Recognition of a bacterial HEPN domain by a nanobody

A surface that mixes exposed nonpolar side chains with charges and open backbone asks two things of a binder: to cover the former, and to replace the water displaced from the latter with suitable polar partners. The site in this case, formed by helices and loops of a bacterial HEPN domain-containing protein, posed that problem for a nanobody.

Target sequence: MRTPEQVKWDFVQQWRDKARKDLAAGAVLLKEEFEDYDNVGFHAQQAAEKFIKAFLVRHQIEFPKSHDIALLRQLVARVDSRLAEKLAIADALTPYGVEFRYPGDLPAVSQGDGEKALRLAQQTRDLIMESLKSYLDAGRPGGGEPGKK

Starting nanobody: QVQLVESGGGLVQAGDSLTLSCAASGRTSSILTMGWFRQHPGKEREFVASIFLSAGITYYADSVKGRFTISRDDVKNMVYLQMNSLKPEDTAVYYCAAFIEGSGSGRRRLIAYWGQGTQVTVSS

The predicted pose of the binder on its target:
């Protein structure tokens, strides 16, 4: 039986790990000759969202199922308004998380747009990981493997 | 669940300015983005401008960049389209739209709500 603190630790790491996978996927797609820069942007948005959710889980803040980065960032402000201000760079990623029904709702995503989206997601990663450093460096609460009891 | 009412259309001369307004009511807190589309006679609706409400991020069709500006008033639940340097090719029915996130995993589809449209006619 895991303690509440162990469950929280595990979820923070799960969100972080999923976010890292999205960054890797975006980086691979950016280099492919398919020119699939819409999906580079999507993975960048997903990475930023999941890093922010790792922070929210660390601080026990509930969040909706939404791709709206600014909404999630407002939740960060409940704990750390300075971090929330720095995360404003990620607001530009929200459009990549949604699909318009009408052609031409958004301009076509260029290679440069995809590169910028990944940079913004990487900056979001760095801000979140710095904020989580002391928590993660302390190690798993109880010091052990899950399921002992 | 969302109702939209456009106003401000009319007949103007080339080079004039015009401001369209869109009032949103109902479940307005669920709206992710709002925008303007237009429909020329016998053609499909085309995108004009949009704004993501929480962050204020805007997009414009190439044909209107530099001439049109979308803005919002969060207190009044209003979205505006300022149209400057109007051309005869801007003649169309202009529709306000509001988009709410749908359900599901992955990239989410947006659910659209439309106004009734307002006519803009630009004479040469």
């Amino acid at each position: 039986m895991r303690t509440p603190e162990q469950v929280k630790w595990d979820f923070v790491q799960q969100w972080r790990d999923k976010a890292r996978k999205d960054l890797a996927a975006g980086a691979v797609l950016l280099k492919e000759e398919f020119e699939d820069y819409d999906n580079v942007g999507f993975h960048a948005q997903q990475a930023a969202e999941k890093f922010i959710k790792a922070f929210l889980v660390r601080h026990q803040i509930e969040f909706p199922k939404s791709h709206d980065i600014a909404l999630l960032r407002q939740l960060v402000a409940r704990v750390d308004s300075r971090l929330a201000e720095k995360l404003a760079i990620a607001d530009a990623l929200t459009p990549y998380g949604v699909e318009f029904r009408y052609p031409g709702d958004l301009p076509a995503v260029s290679q440069g747009d995809g590169e910028k989206a990944l940079r913004l997601a990487q900056q979001t990663r760095d801000l979140i990981m710095e904020s989580l450093k002391s928590y993660l460096d302390a190690g798993r609460p109880g010091g052990g493997e899950p399921g002992k009891k | 669940q969302v109702q939209l009412v456009e106003s401000g259309g009319g007949l103007v001369q080339a080079g004039d300015s015009l401001t369209l307004s869109c009032a949103a009511s109902g479940r307005t807190s669920s709206i992710l983005t709002m925008g303007w589309f237009r429909q020329h006679p016998g053609k499909e609706r085309e995108f004009v401008a949009s704004i993501f409400l929480s962050a204020g991020i805007t997009y414009y069709a190439d044909s209107v960049k530099g001439r049109f500006t979308i803005s919002r008033d969060d207190v009044k639940n209003m979205v505006y389209l300022q149209m400057n340097s109007l051309k005869p090719e801007d003649t169309a029915v202009y529709y306000c739209a509001a988009f709410i996130e749908g359900s599901g995993s992955g990239r989410r589809r947006l659910i659209a709500y439309w106004g009734q449209g307002t006519q803009v006619t630009v004479s040469s």

Residues were numbered sequentially along each chain, without an antibody numbering scheme. Each mutant was made from, and compared with, the best design so far, called the reference. All structures and outcomes were computational predictions, and none was confirmed by experiment.

1. Binder leucine 110, in CDR3, was changed to lysine. The leucine had rested on target Val98 and Phe100, its backbone hydrogen-bonded to that of Glu99. The mutant was predicted to be a poorer binder than the reference. It could not be placed reliably on the target, perhaps because a charged side chain suited this nonpolar patch badly.

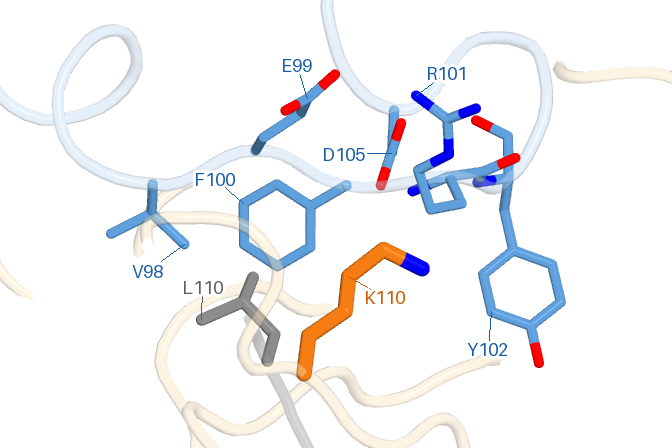
Leucine 110 to lysine, with the old side chain in gray, the new one in orange, and target residues including Val98, Glu99 and Phe100 in blue. Throughout, dashed lines are the polar contacts of just the one model drawn; the text follows the consensus of the predictions, so the two can differ.

2. The next substitution, leucine 110 to valine, altered the same contact with target Val98 and Phe100. Once it was made, the predicted interaction was undermined. Again no dependable pose emerged, suggesting that nonpolar character was insufficient without the reach and shape of leucine, which was retained.

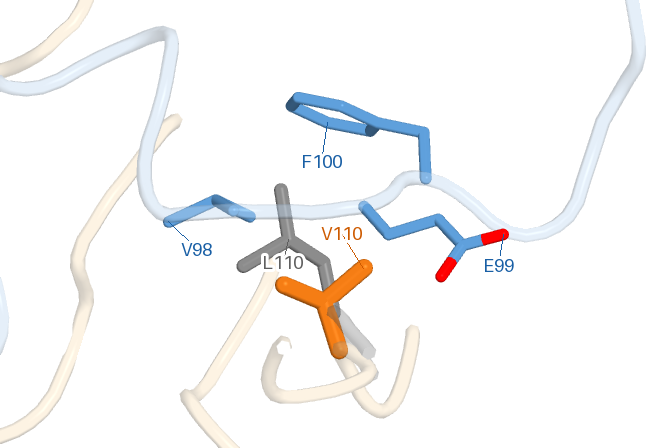
Leucine 110 to valine, beside target Val98, Glu99 and Phe100.

3. Binder tyrosine 59, in CDR2, was changed to phenylalanine. The tyrosine had lain against target Pro95, Leu106 and Pro107. Predicted binding improved, and the mutant became the reference. Phe59 kept the contacts with Pro95 and Leu106, though not Pro107. The hydroxyl may have been costly to bury among these nonpolar groups.

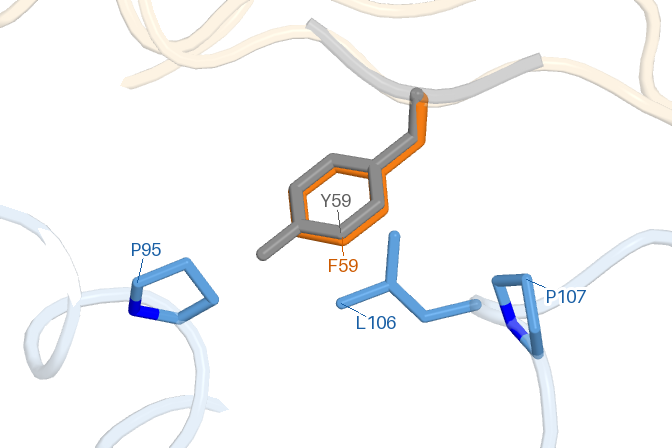
Tyrosine 59 to phenylalanine, with target Pro95, Leu106 and Pro107.

4. Binder glutamate 101, in CDR3, was changed to tyrosine. The glutamate had touched target Ser66 and formed hydrogen bonds to it and to the His67 backbone. This mutant was expected to be a far poorer binder than the reference. Its pose was uncertain; a bulky neutral ring probably could not stand in for the carboxylate.

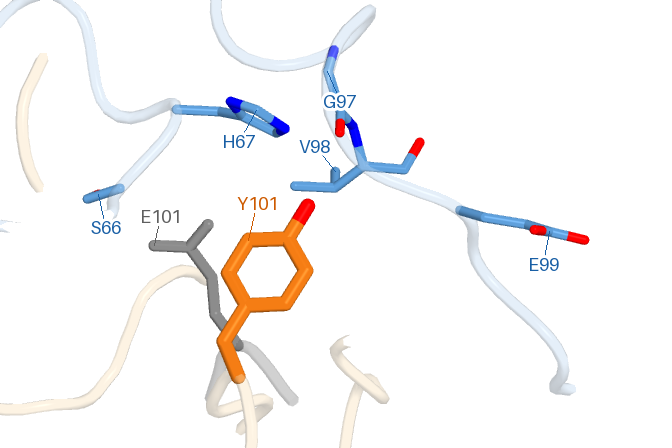
Glutamate 101 to tyrosine, superimposed on the earlier design's pose near target Ser66, His67 and Val98.

5. Binder leucine 32, a CDR1 residue lying against target Asp68, was changed to asparagine. With this substitution, the modelled interaction was severely undermined. No reliable complex was obtained. Since the two side chains are similar in size, the loss of nonpolar packing was a plausible cause.

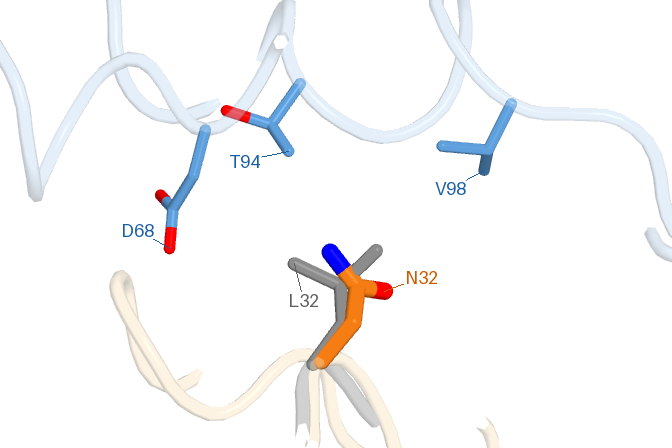
Leucine 32 to asparagine, superimposed on the earlier design's pose near target Asp68, Thr94 and Val98.

6. Binder serine 54, in CDR2, was changed to alanine. The serine had formed a hydrogen bond to target Asp68. Binding afterward was predicted to be greatly reduced. The nanobody's position could not be established, possibly because alanine had no donor to offer the target carboxylate.

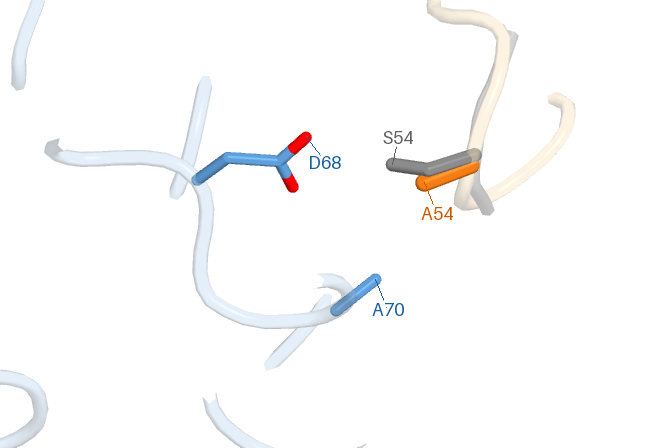
Serine 54 to alanine, with target Asp68 and Ala70.

7. Binder phenylalanine 99, a CDR3 residue in contact with target Phe100, was changed to leucine. The mutant was predicted to bind less well than the reference. It gave no trustworthy pose, and the branched side chain may have fitted poorly into space shaped around a flat ring.

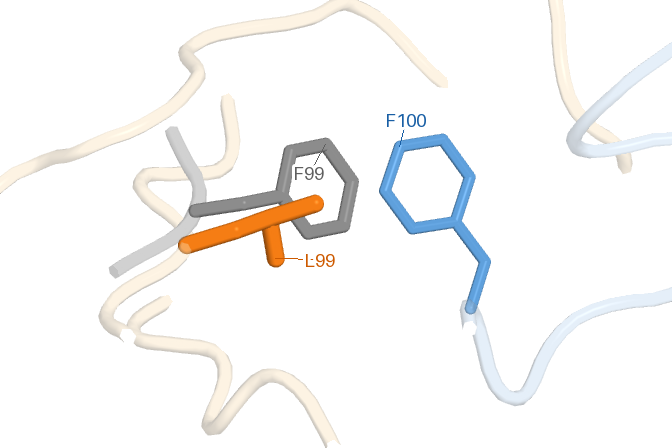
Phenylalanine 99 to leucine, beside target Phe100.

8. Binder phenylalanine 59, which covered target Pro95 and Leu106, was changed to tryptophan. After the substitution, the predicted interaction was essentially preserved, and the reference stood. Trp59 touched target Pro95 and Pro107. Elsewhere, binder Ala112 met target Tyr102, while binder Phe52 left target Phe100. The larger ring seemed to trade contacts without net benefit.

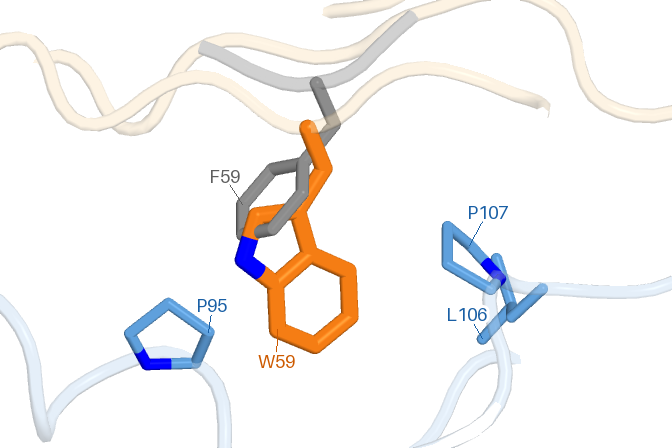
Phenylalanine 59 to tryptophan, with target Pro95, Leu106 and Pro107.

9. Binder serine 54, the hydrogen-bond partner of target Asp68, was changed to arginine. Computed binding improved, and this mutant became the reference. Arg54 formed a salt bridge with Asp68 and lay along target Ala70 and Leu71. Binder Ile57 also reached target Pro95, while binder Thr33 lost target Phe100. The gain probably came from pairing charges while covering nearby nonpolar helix surface.

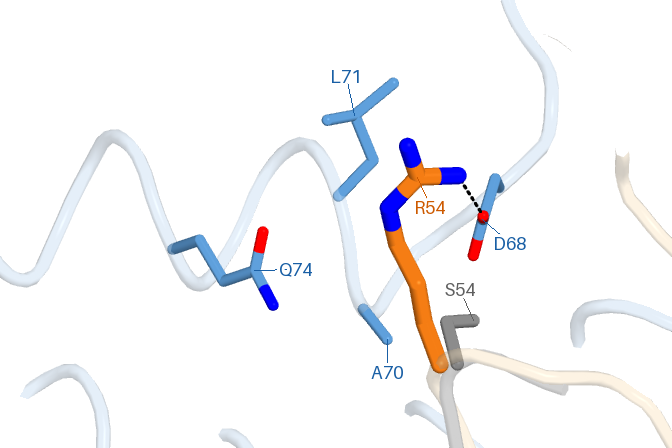
Serine 54 to arginine, with target Asp68, Ala70, Leu71 and Gln74.

10. Binder serine 29, a CDR1 residue with no persistent target contact, was changed to phenylalanine. The mutant was predicted to be a better binder than the reference, and replaced it. The ring settled on target Leu71, apparently extending the nonpolar contact made there by binder Arg54.

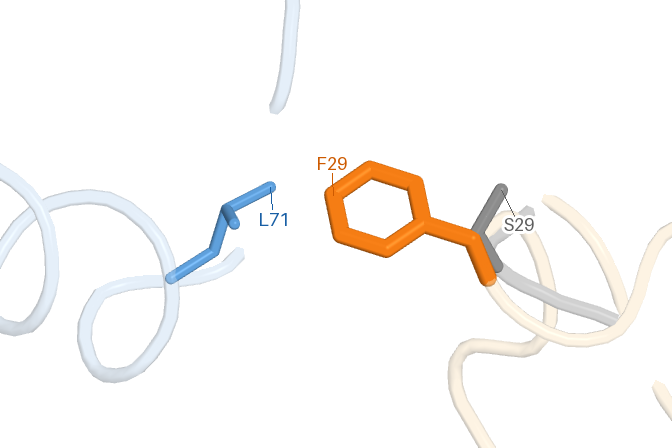
Serine 29 to phenylalanine, beside target Leu71.

11. Binder glutamate 101, hydrogen-bonded to target Ser66 and the His67 backbone, was changed to tryptophan. Once this was done, the predicted interaction was greatly weakened. Trp101 still bonded to Ser66 and pressed against target Ser66, His67 and Val98, but lacked the bond to the His67 backbone. Binder Gly106 also lost its hydrogen bond to His67, and binder Phe29 left target Leu71. Added packing apparently could not repay the disrupted polar network.

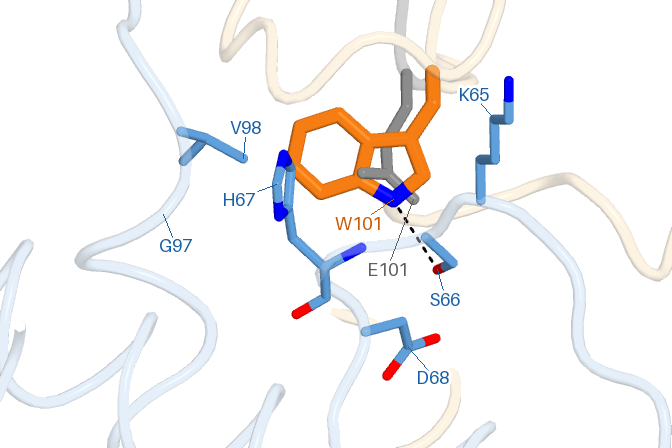
Glutamate 101 to tryptophan, with target residues including Ser66, His67 and Val98.

12. Binder arginine 54, which paired with target Asp68 and touched Ala70 and Leu71, was changed to histidine. Expected binding was reduced. His54 contacted and hydrogen-bonded to Asp68 but did not reach the other two, and binder Phe29 lost target Leu71. A shorter, largely neutral side chain seemingly could supply a donor, but neither the charge nor the span of arginine.

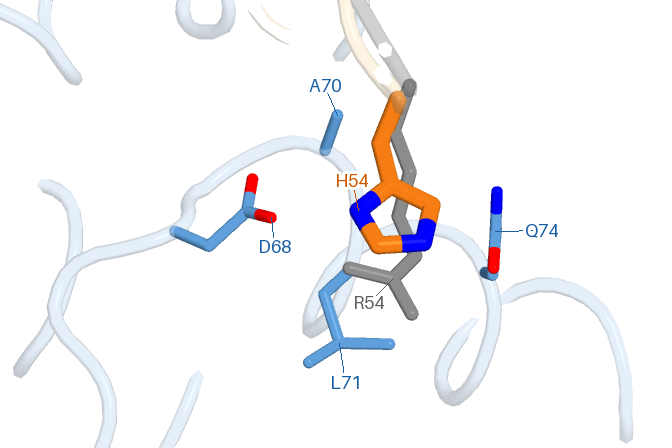
Arginine 54 to histidine, with target Asp68, Ala70, Leu71 and Gln74.

13. Binder phenylalanine 99, which by then only grazed target Tyr102, was changed to methionine. The mutant was computed to be on par with the reference and was not carried forward. Met99 lay against Tyr102. Its flexible, unbranched chain may have adapted to the ring's space more readily than leucine had in the earlier design.

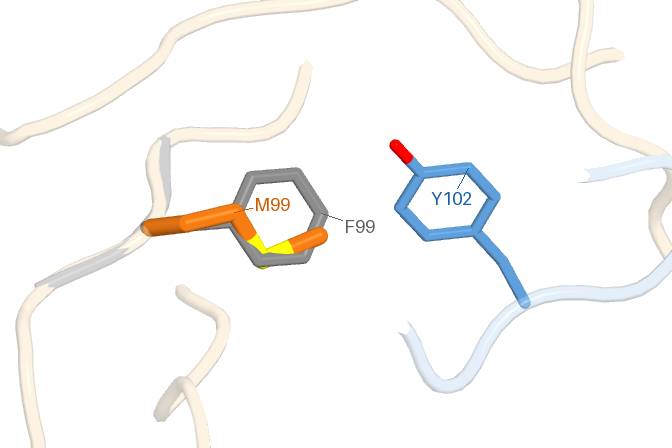
Phenylalanine 99 to methionine, beside target Tyr102.

14. Binder arginine 109, in CDR3, was changed to glutamine. Its positive charge had stood close to that of target Arg101. With glutamine in place, the modelled interaction remained much as in the reference, so arginine was kept. Gln109 rested against Arg101. The repulsion that it removed may have been weak, as is common between charges exposed to water.

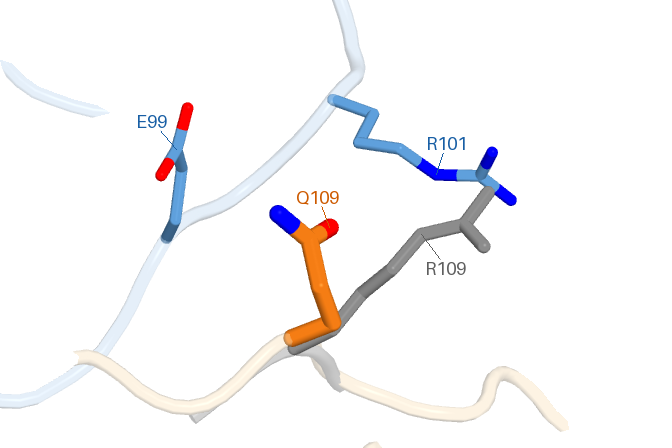
Arginine 109 to glutamine, with target Glu99 and Arg101.

15. Binder phenylalanine 99, in glancing contact with target Tyr102, was changed to isoleucine. Predicted binding fell sharply. Ile99 touched Tyr102, but binder Gly106 lost its hydrogen bond to target His67, and binder Arg107 withdrew from target Gly97 and Val98. Branching next to the backbone may have distorted CDR3, consistent with the poor result for leucine, also branched, and the tolerance of methionine.

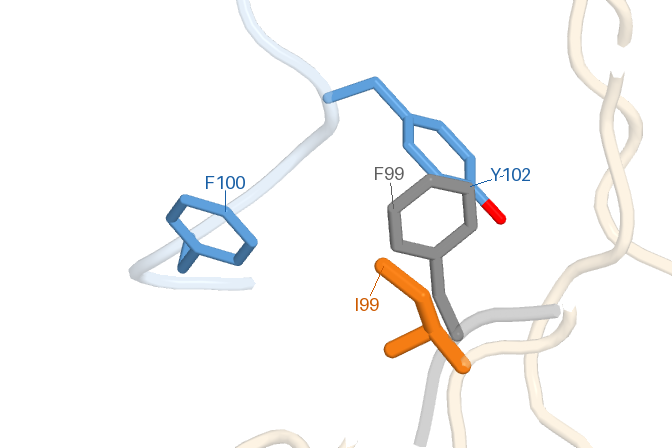
Phenylalanine 99 to isoleucine, with target Phe100 and Tyr102.

16. Binder alanine 55, a CDR2 residue set against target Asp91, was changed to valine. Once the substitution was made, the computed interaction was strongly undermined. Val55 still touched Asp91, so the contacts did not explain the loss. Crowding or strain in the loop was a possibility.

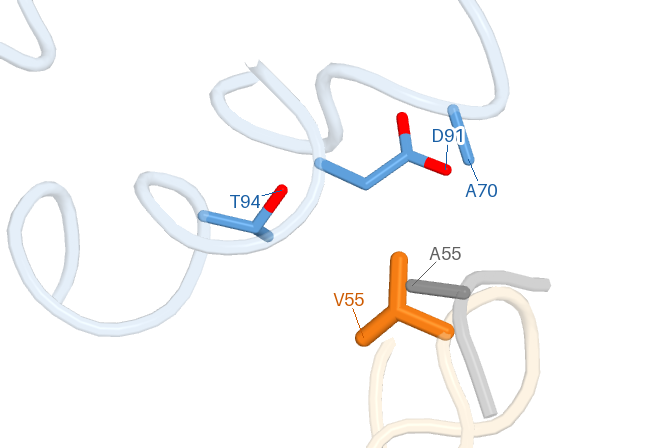
Alanine 55 to valine, with target Ala70, Asp91 and Thr94.

17. Binder glutamate 101, the partner of target Ser66 and the His67 backbone, was changed to proline. Binding was predicted to be much reduced. Pro101 made no lasting target contact, although binder Leu32 gained one with target Val98. The likely cause was the loss of the carboxylate's hydrogen bonds, perhaps compounded by proline's restriction of the backbone.

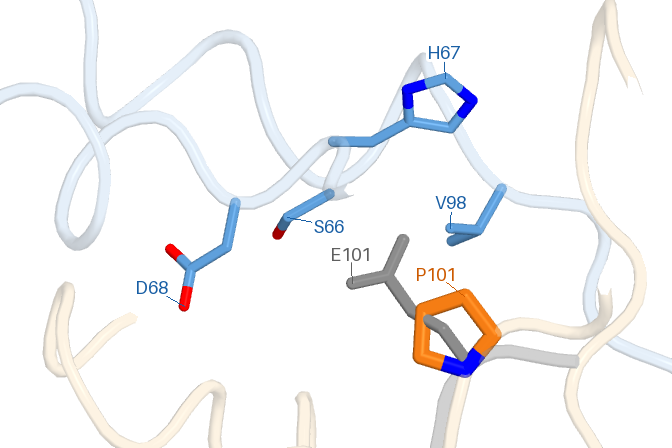
Glutamate 101 to proline, with target Ser66, His67, Asp68 and Val98.

18. Binder glutamate 101, with the same bonds to target Ser66 and His67, was changed to asparagine. The mutant was expected to be a much weaker binder than the reference. Asn101 only brushed target Lys65, Ser66, His67 and Val98. Binder Gly106 lost its bond to His67, and binder Arg107 its contact with target Gly97. Polarity alone seemed inadequate without glutamate's length or charge.

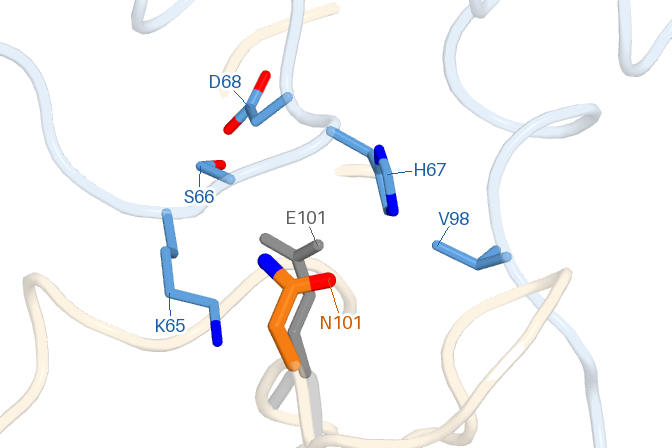
Glutamate 101 to asparagine, with target residues including Lys65, Ser66, His67 and Val98.

The best design overall was mutant 10, which combined tyrosine 59 to phenylalanine, serine 54 to arginine and serine 29 to phenylalanine. It was predicted to bind far better than the starting nanobody, and its interface was modelled with confidence.

Final nanobody: QVQLVESGGGLVQAGDSLTLSCAASGRTFSILTMGWFRQHPGKEREFVASIFLRAGITFYADSVKGRFTISRDDVKNMVYLQMNSLKPEDTAVYYCAAFIEGSGSGRRRLIAYWGQGTQVTVSS

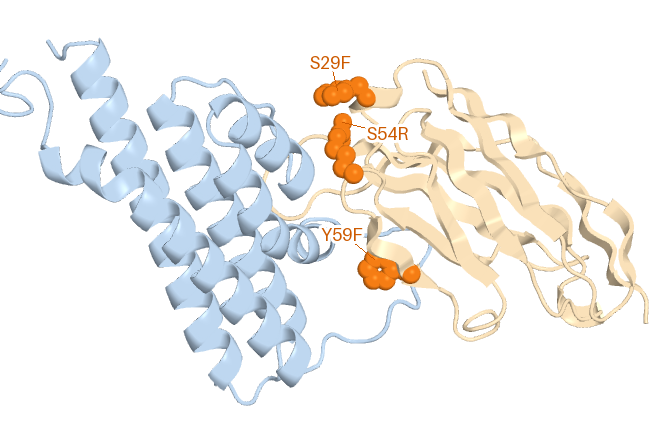
The whole final complex, with the target in pale blue, the binder in pale orange, and the side chains that differ from the start as orange spheres.

Taken together, the predictions favored a binder that anchored CDR3 to the target's loops through polar bonds. Binder Glu101 engaged target Ser66 and His67, while binder Gly106, Arg107 and Arg108, which were never varied, added further hydrogen bonds, many involving backbone. Beside them, leucine was preferred at binder position 110 to cover target Val98 and Phe100. In the other binder loops, the favored choices were a long cation at 54 for target Asp68, leucine at 32 against that same aspartate, phenylalanine at 29 for target Leu71, and an aromatic ring without a hydroxyl at 59 for target Pro95.

Binder position 99 accepted phenylalanine or methionine, and 109 accepted arginine or glutamine. The predictions argued against replacing the binder's Glu101, placing branched aliphatic residues at 99, shortening or charging 110, introducing a polar amide at 32, removing the hydrogen-bond donor at 54, or enlarging Ala55 to valine.